# Side-chain replacements in a minibinder against the Rieske iron-sulfur subunit

The target is the cytochrome bc1 complex Rieske iron-sulfur subunit from Actinomycetota.

Target sequence: MGKFNRRTFLAFVSALIPSALLGKAEAAASPYGSFLAKSTAIKLGQTQIYGAKDSNGRSFEVVLTRTRTGVTALEGTCTHQGCLVDLKKNSLVCPCHGSVFNPASGAVIMGPNGSSKSSIKPLTKYKVTEKSGKIYIK

Starting binder sequence: LLYLLIYYQAMVQYYYYKYYYYYQKYIAARGNNDDDEDARDEAEMLEMRMMRMMRKMEQKLLLAL

Predicted complex (target, then binder):
Amino acid sequence: MGKFNRRTFLAFVSALIPSALLGKAEAAASPYGSFLAKSTAIKLGQTQIYGAKDSNGRSFEVVLTRTRTGVTALEGTCTHQGCLVDLKKNSLVCPCHGSVFNPASGAVIMGPNGSSKSSIKPLTKYKVTEKSGKIYIK
Amino acid sequence: LLYLLIYYQAMVQYYYYKYYYYYQKYIAARGNNDDDEDARDEAEMLEMRMMRMMRKMEQKLLLAL
Repeated sequence: MGKFNRRTFLAFVSALIPSALLGKAEAAASPYGSFLAKSTAIKLGQTQIYGAKDSNGRSFEVVLTRTRTGVTALEGTCTHQGCLVDLKKNSLVCPCHGSVFNPASGAVIMGPNGSSKSSIKPLTKYKVTEKSGKIYIK
Repeated sequence: LLYLLIYYQAMVQYYYYKYYYYYQKYIAARGNNDDDEDARDEAEMLEMRMMRMMRKMEQKLLLAL
């Protein structure tokens, strides 16, 4: 078996995805930003992770939590080295080095590799708009 | 690993066909000078979900290697 690297692997996986996904799927602009989810998708106390598109058209991860005062939104990328966080019960856990974050506040609970919570920054907070049963990010 | 890839491809194909349905519904409405906002939003959500699945799959495979 030949040597296997990230670029060769990505080329293989990309061949499994229909190229029509790269067609013009340009969403019409909403005055509130990019659509994330229906309001009914997140119940009180629930956290879910969604994809969003930034102003440069790049997709990124947003962690939404419905609290008693509204919906909070956090960056879904670990502040250590940029791995995507997973949702584990009541915590966001980075699978790369084990960082742990609070899913509503983004506060660090555990730094990477068991280090102190002061070793990395909290997750970035985003503002979201909830309008007419839909949640948007700007 | 192989079962994960088969599952991933099946899920991506499923979301792609749903995405295509809602996108065509939106385009058809625009052809009649209408704006089907719900179809637009559903298509956008499905596109982003597919993109997220691709990013998570890439991360899982890199961590397994």

All structures and binding outcomes described here are computed predictions, and none is measured.

## D41->Y and M45->I

Relative to the incumbent (the best design so far, here the starting binder), D41->Y with M45->I is predicted to strongly disfavor complex formation. Both original residues, in the binder's second helix, rest against target F35, and D41 also forms a salt bridge with target K134. The candidate has no reliable pose. Losing the charge or stiffening the flexible methionine could each be responsible.

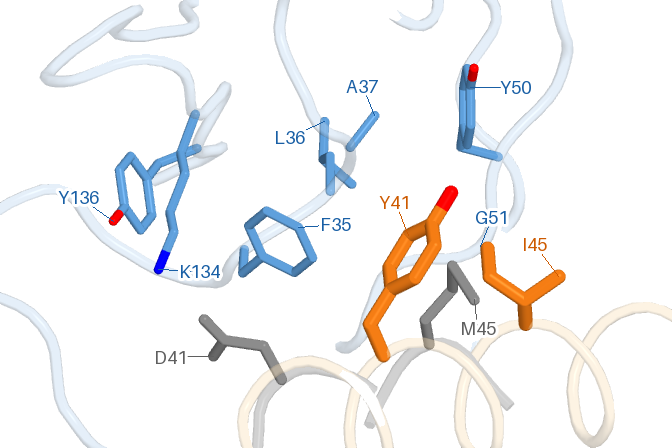
D41->Y and M45->I near target F35, Y50 and K134, with old side chains in gray, new ones in orange and target residues in blue. In every panel, a dashed line is a polar contact in that particular model; a bond that most other predictions lack is treated as absent in the text.

## E37->H and D41->G

The E37->H and D41->G replacements sharply reduce predicted affinity. Binder E37 only grazes target K134, whereas D41 pairs with that lysine and contacts target F35. The candidate cannot be placed with confidence. Glycine removes the D41 side chain and tends to destabilize helices, making it the likelier cause, although neither change is isolated.

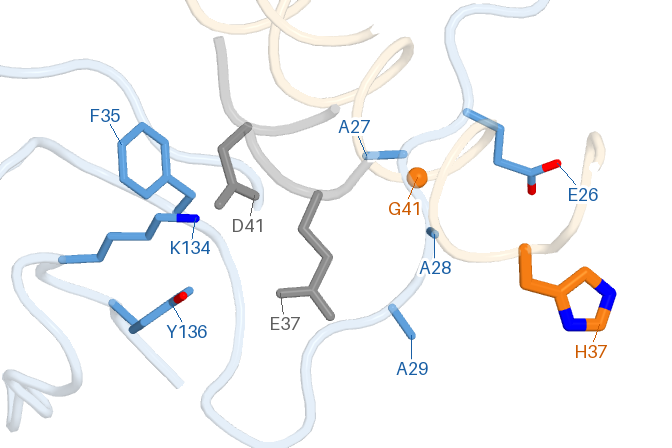
D41->G and E37->H, laid onto the earlier design's pose, near target A28, F35 and K134.

## M51->L and R52->Q

Grafting M51->L and R52->Q onto the incumbent loosens its modelled grip on the target. Binder M51 scarcely reaches target S59, but R52 lies against target I49 and forms a salt bridge with target E61. Neutral glutamine cannot keep that ion pair, which may explain the loss, though the pose is uncertain and the leucine could contribute.

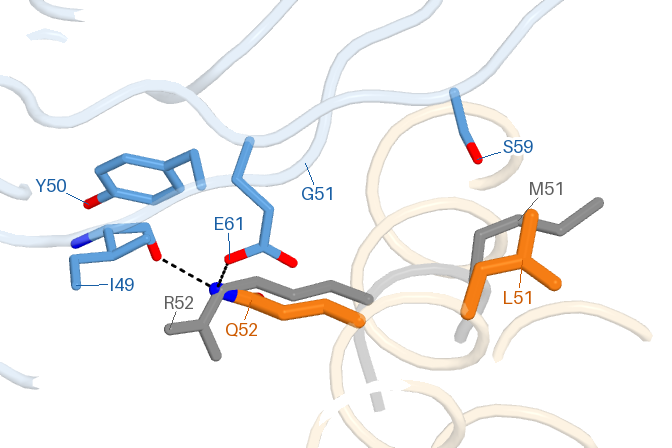
R52->Q and M51->L near target I49, S59 and E61.

## K56->M

With K56->M, binding to the target drops, per the model. Binder K56 leans on target L84 and ends in a salt bridge with target D86. Methionine offers similar length without the charge, and no dependable pose results. In this incumbent, the ion pair appears to supply something that nonpolar contact alone does not.

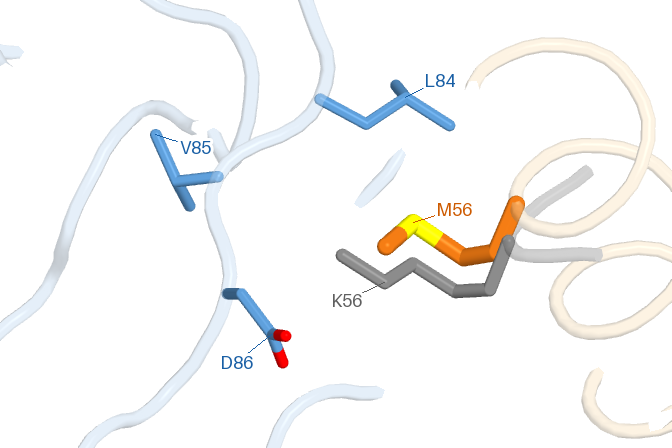
K56->M near target L84, V85 and D86.

## K56->D

The predicted affinity of the K56->D candidate comes out far behind the incumbent's. Its placement is unresolved, but aspartate would have less reach toward target L84 and would put a negative charge near target D86. Repulsion plausibly explains why reversing the charge costs more than removing it.

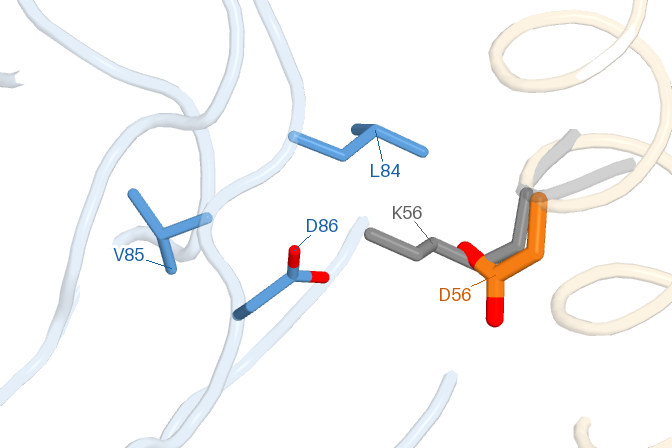
K56->D, laid onto the earlier design's pose, near target L84, V85 and D86.

## R55->S

Once R55->S is introduced, the design is expected to bind more weakly. Binder R55 hydrogen-bonds to the backbone of target S59 and lies along target L84. Serine is probably too short for either role, and the model finds no convincing arrangement for the complex.

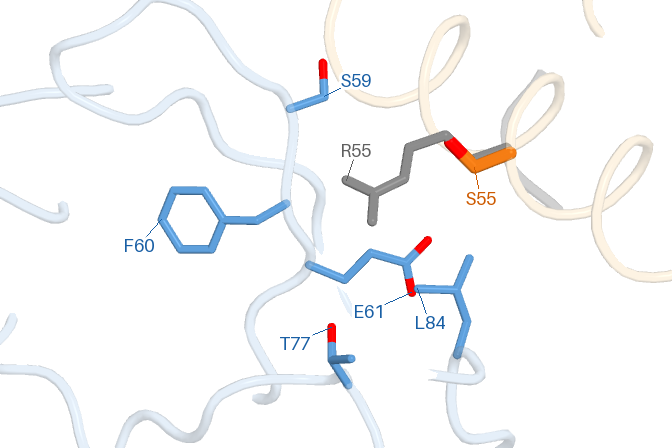
R55->S near target S59, E61 and L84.

## E42->A

Relative to the incumbent, E42->A seems to strongly disfavor complex formation in the prediction. Binder E42 has only a marginal contact with target K38, yet the candidate lacks a trustworthy pose. Longer-range attraction to that lysine may matter, but the contacts do not explain so large an effect.

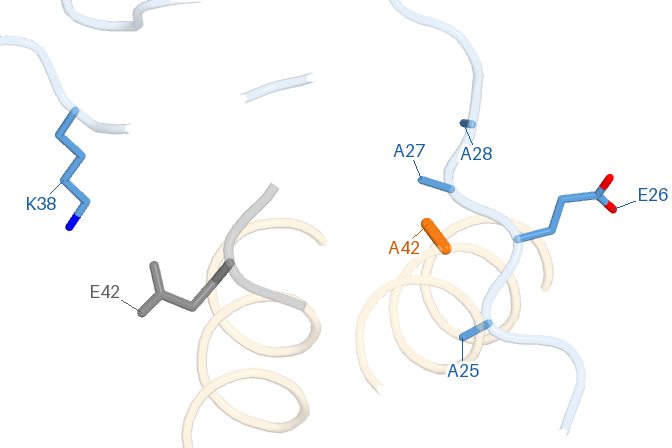
E42->A, laid onto the earlier design's pose, near target A28 and K38.

## L5->Y and Q59->R

The L5->Y and Q59->R replacements greatly reduce computed affinity. Binder L5, in the first helix, has no stable contact with the target. Binder Q59 nestles against target C83 and L84 and hydrogen-bonds to the L84 backbone. With the candidate's pose undetermined, suspicion falls on position 59, although this pair alone cannot establish that.

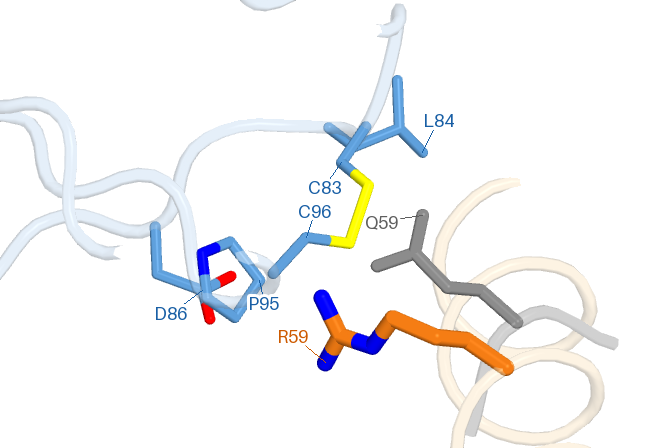
Q59->R near target C83, L84 and P95.

## D41->F and R52->M

Grafting D41->F and R52->M onto the incumbent loosens its predicted grip. These hydrophobic replacements remove the charges that pair binder D41 with target K134 and binder R52 with target E61, and no credible pose emerges. Every candidate altering either residue has fared worse, which suggests useful ion pairs, but each has carried a second replacement.

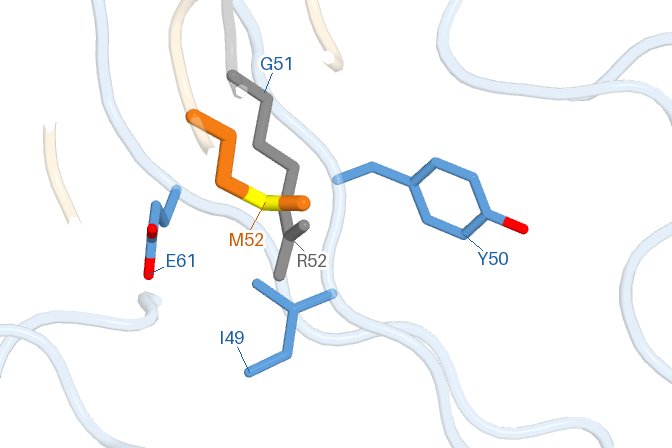
R52->M near target I49, Y50 and E61.

## E37->R and L63->F

With E37->R and L63->F, modelled binding drops steeply. Binder E37 sits at the fringe of target K134, while L63 fits against target P95 and C96. Arginine might repel the lysine, or the rigid phenyl ring might fit the target loop poorly. The candidate's geometry is too uncertain to distinguish these possibilities.

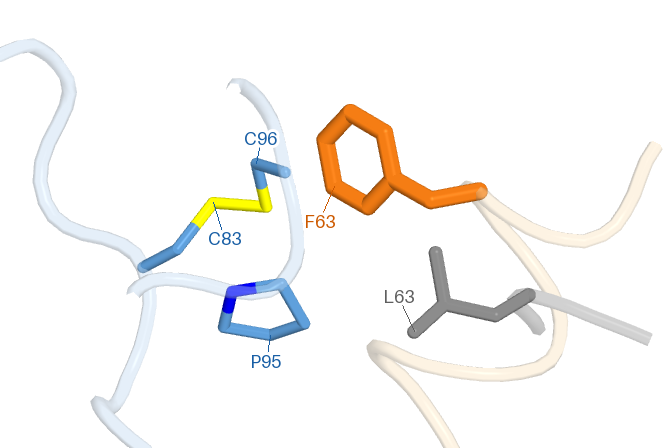
L63->F near target C83, P95 and C96.

## Q59->R

The computed affinity of the Q59->R candidate comes out far behind the incumbent's, again without a settled pose. This replacement is therefore sufficient for a large loss without L5->Y. Arginine can donate hydrogen bonds, but its length and charge may not suit the space that glutamine occupies beside target C83 and L84.

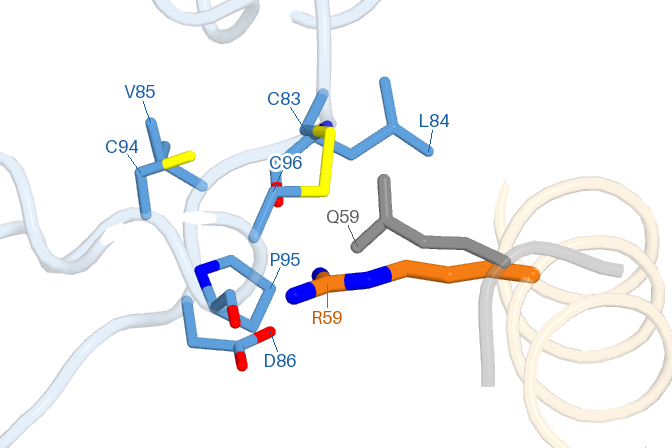
Q59->R, laid onto the earlier design's pose, near target C83, L84 and C96.

## Y8->R and E42->K

Once Y8->R and E42->K are introduced, the design becomes a much weaker binder in the model. Binder Y8 makes no lasting target contact, E42 merely brushes target K38, and the candidate is not docked reliably. The result agrees with the sensitivity of position 42 seen with alanine, but the contacts offer little explanation and Y8->R may share the blame.

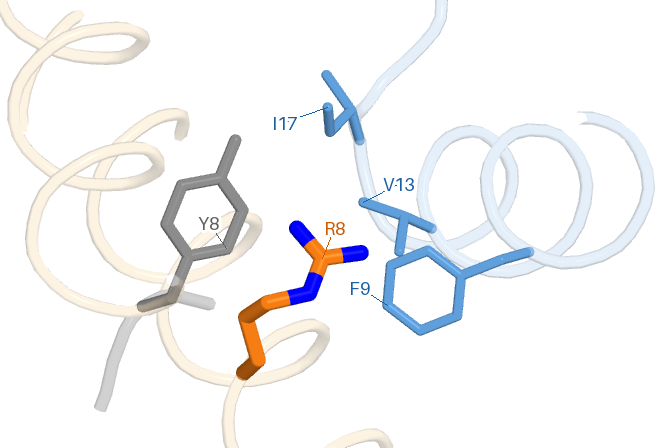
Y8->R, laid onto the earlier design's pose, near target F9, V13 and I17.

## R40->Y and Q59->N

Relative to the incumbent, R40->Y with Q59->N is predicted to heavily disfavor complex formation. Binder R40 originally touches target A28, and the candidate's binding mode is unclear. Asparagine keeps the amide of Q59 but is a methylene shorter, so it may miss the backbone of target L84. Together with Q59->R, this suggests a need for precise reach, although R40->Y confounds the comparison.

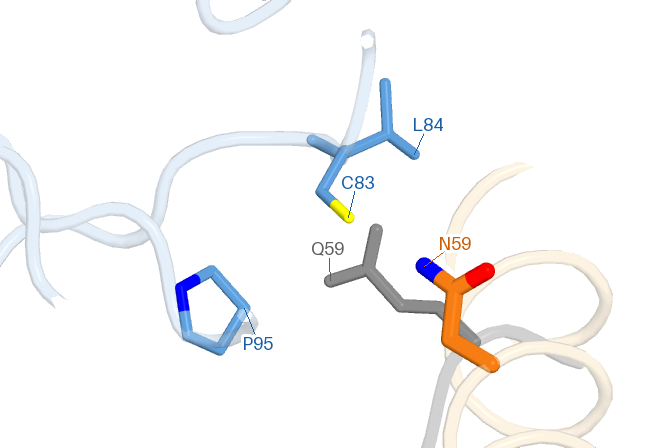
Q59->N near target C83, L84 and P95.

## E44->F

The E44->F replacement greatly enhances predicted affinity, and this candidate becomes the incumbent. Binder E44 makes only glancing contact with target S34 and F35. Phenylalanine instead settles among target A25, E26, A27, F35, L36 and K53. Its ring probably fills a partly nonpolar site between a loop and neighboring strands, where burying a carboxylate would be costly.

Elsewhere, binder Y19 and Y20 take over from Y16 in contacting target L21, with Y19 hydrogen-bonding to its backbone. Binder Y23 loses its hydrogen bond to the target K24 backbone, and binder D38 its salt bridge with target K134. The gain evidently outweighs these losses.

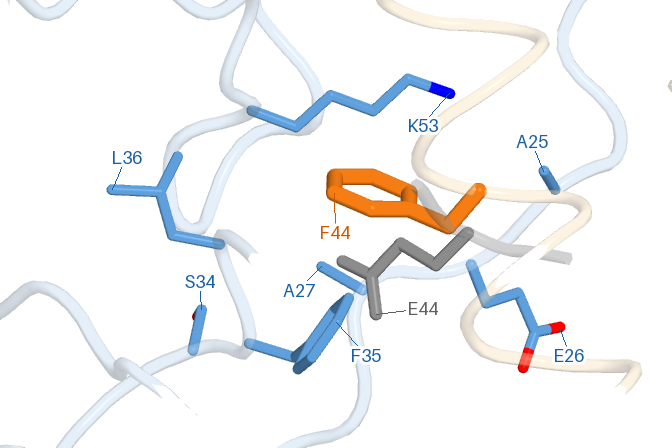
E44->F among target A25, E26, A27, F35, L36 and K53.

## Y19->G and L65->Y

Grafting Y19->G and L65->Y onto the incumbent leaves its predicted grip about the same, and neither is retained. Glycine gives up the contacts of binder Y19 with target L21, while binder Y16 returns to that leucine. At the binder's C-terminus, tyrosine lies against target R6, which L65 hardly reaches. The gains may offset the loss, or these contacts may all matter little.

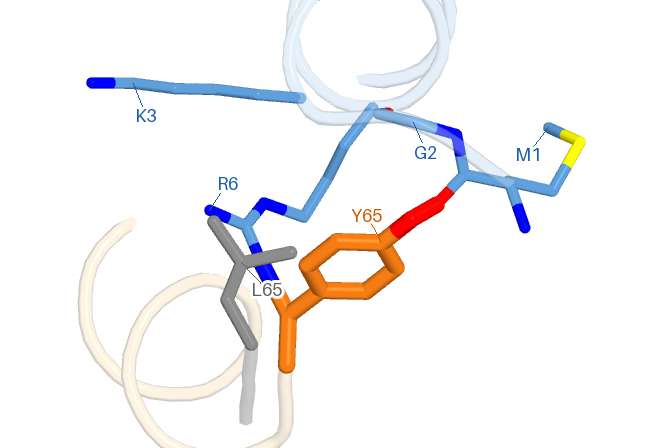
L65->Y near target M1, K3 and R6.

## R49->Q and K60->Y

With R49->Q and K60->Y, binding rises, per the model, and both pass into the new incumbent. Neither original residue engages the target consistently. Binder Q49 now hydrogen-bonds to the backbone of target I49 and rests on target Y50, while binder Y60 hydrogen-bonds to target D86 and meets target P95. An amide suits exposed strand backbone, and tyrosine combines a donor for a carboxylate with a ring for proline.

The pose also shifts. Binder Y7 and Y15 gain hydrogen bonds to target K88 and D86, respectively, binder Y19 moves from target L21 to I17, and binder Y16 leaves target P18. The benefit cannot be assigned to either replacement alone.

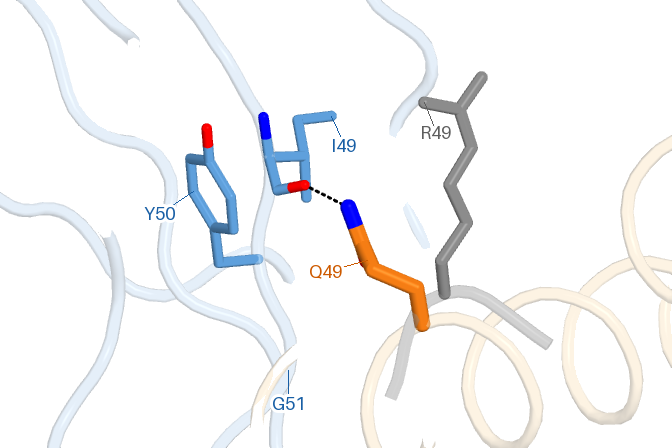
R49->Q beside target I49, Y50 and G51.

## M48->F and L62->F

The modelled affinity of the candidate with M48->F and L62->F comes out behind the incumbent's. Binder M48 lies across target G51 and K53, whereas phenylalanine keeps G51 but exchanges K53 for Y50 and E61. Binder position 62 stays out of steady contact with either side chain.

Some contacts form elsewhere, including binder V12 with target F9, but binder M45 leaves target F35, and binder Y7 and R40 lose hydrogen bonds to target K88 and A27. A rigid ring at position 48 may disturb a fit that methionine accommodates, although L62->F cannot be excluded.

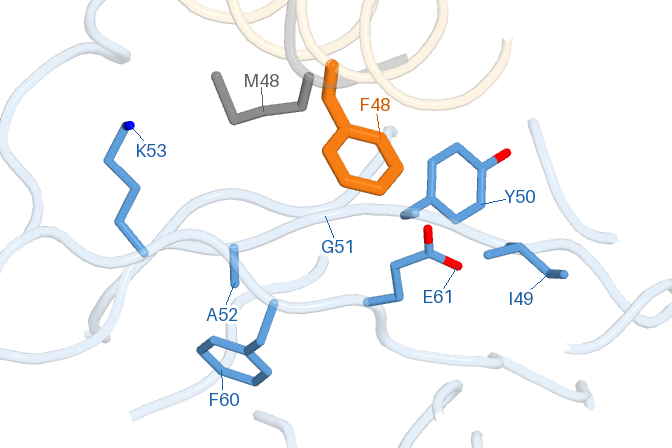
M48->F near target Y50, G51, K53 and E61.

## Y20->K and K56->M

Once Y20->K and K56->M are introduced, the design becomes a tighter binder in the prediction, and both are kept. Binder position 20 has no persistent target contact before or after. Binder M56 lies against target L84 and D86, surrendering the lysine's salt bridge to D86 and its hydrogen bonds to the L84 and V85 backbone. Binder Y15 now also presses against target D86, and binder Y19 and Q49 gain hydrogen bonds to the backbone of target L16 and G51, respectively. Binder E47 and M50 leave target L22.

K56->M alone weakens predicted binding in the starting design. One interpretation is that binder Y15 and Y60 now satisfy target D86, making the lysine dispensable. An indirect benefit from Y20->K is also possible.

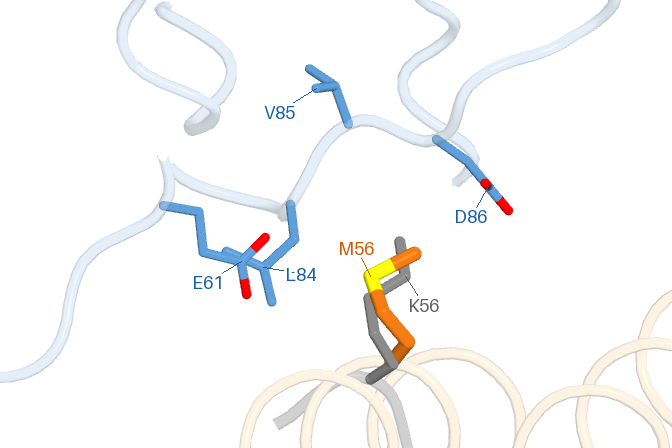
K56->M near target E61, L84, V85 and D86.

## The resulting design and the target's preferences

The best design carries Y20->K, E44->F, R49->Q, K56->M and K60->Y. It is predicted to bind far better than the starting binder, and its interface is modelled with confidence.

Final binder sequence: LLYLLIYYQAMVQYYYYKYKYYYQKYIAARGNNDDDEDARDEAFMLEMQMMRMMRMMEQYLLLAL

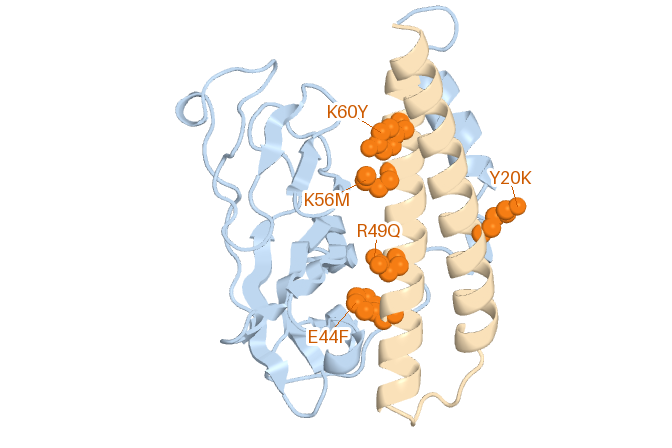
The whole final complex, with the target in pale blue, the binder in pale orange and side chains that differ from the start as orange spheres.

The predictions favor an interface carried mainly by the binder's second helix. The clearest preference is for phenylalanine at binder position 44, against the target loop from A25 to A27. Nearby, they favor keeping flexible methionines at binder positions 45, against target F35 and Y50, and 48, against target G51 and K53. Glutamine at binder position 49 and tyrosine at 60 are favored as a pair, reaching the backbone of target I49 and G51 and the side chain of target D86, respectively.

Charge and reach also appear to matter. The favored design keeps binder D41 opposite target K134, and binder R52 and R55 near target E61, with R55 now forming the salt bridge. It retains binder Q59 at the target L84 backbone and binder L63 against target P95 and C96. Binder position 56 needs a long side chain against target L84: lysine in the starting context, or methionine alongside K20 once tyrosines engage target D86.

The predictions argue against aspartate at binder position 56, serine at 55, arginine at 59 and, for reasons the contacts leave unclear, alanine at 42. Removing the charges at binder positions 41 and 52, or placing phenylalanine at 48 or 63, also looks unfavorable, although that evidence comes only from paired replacements.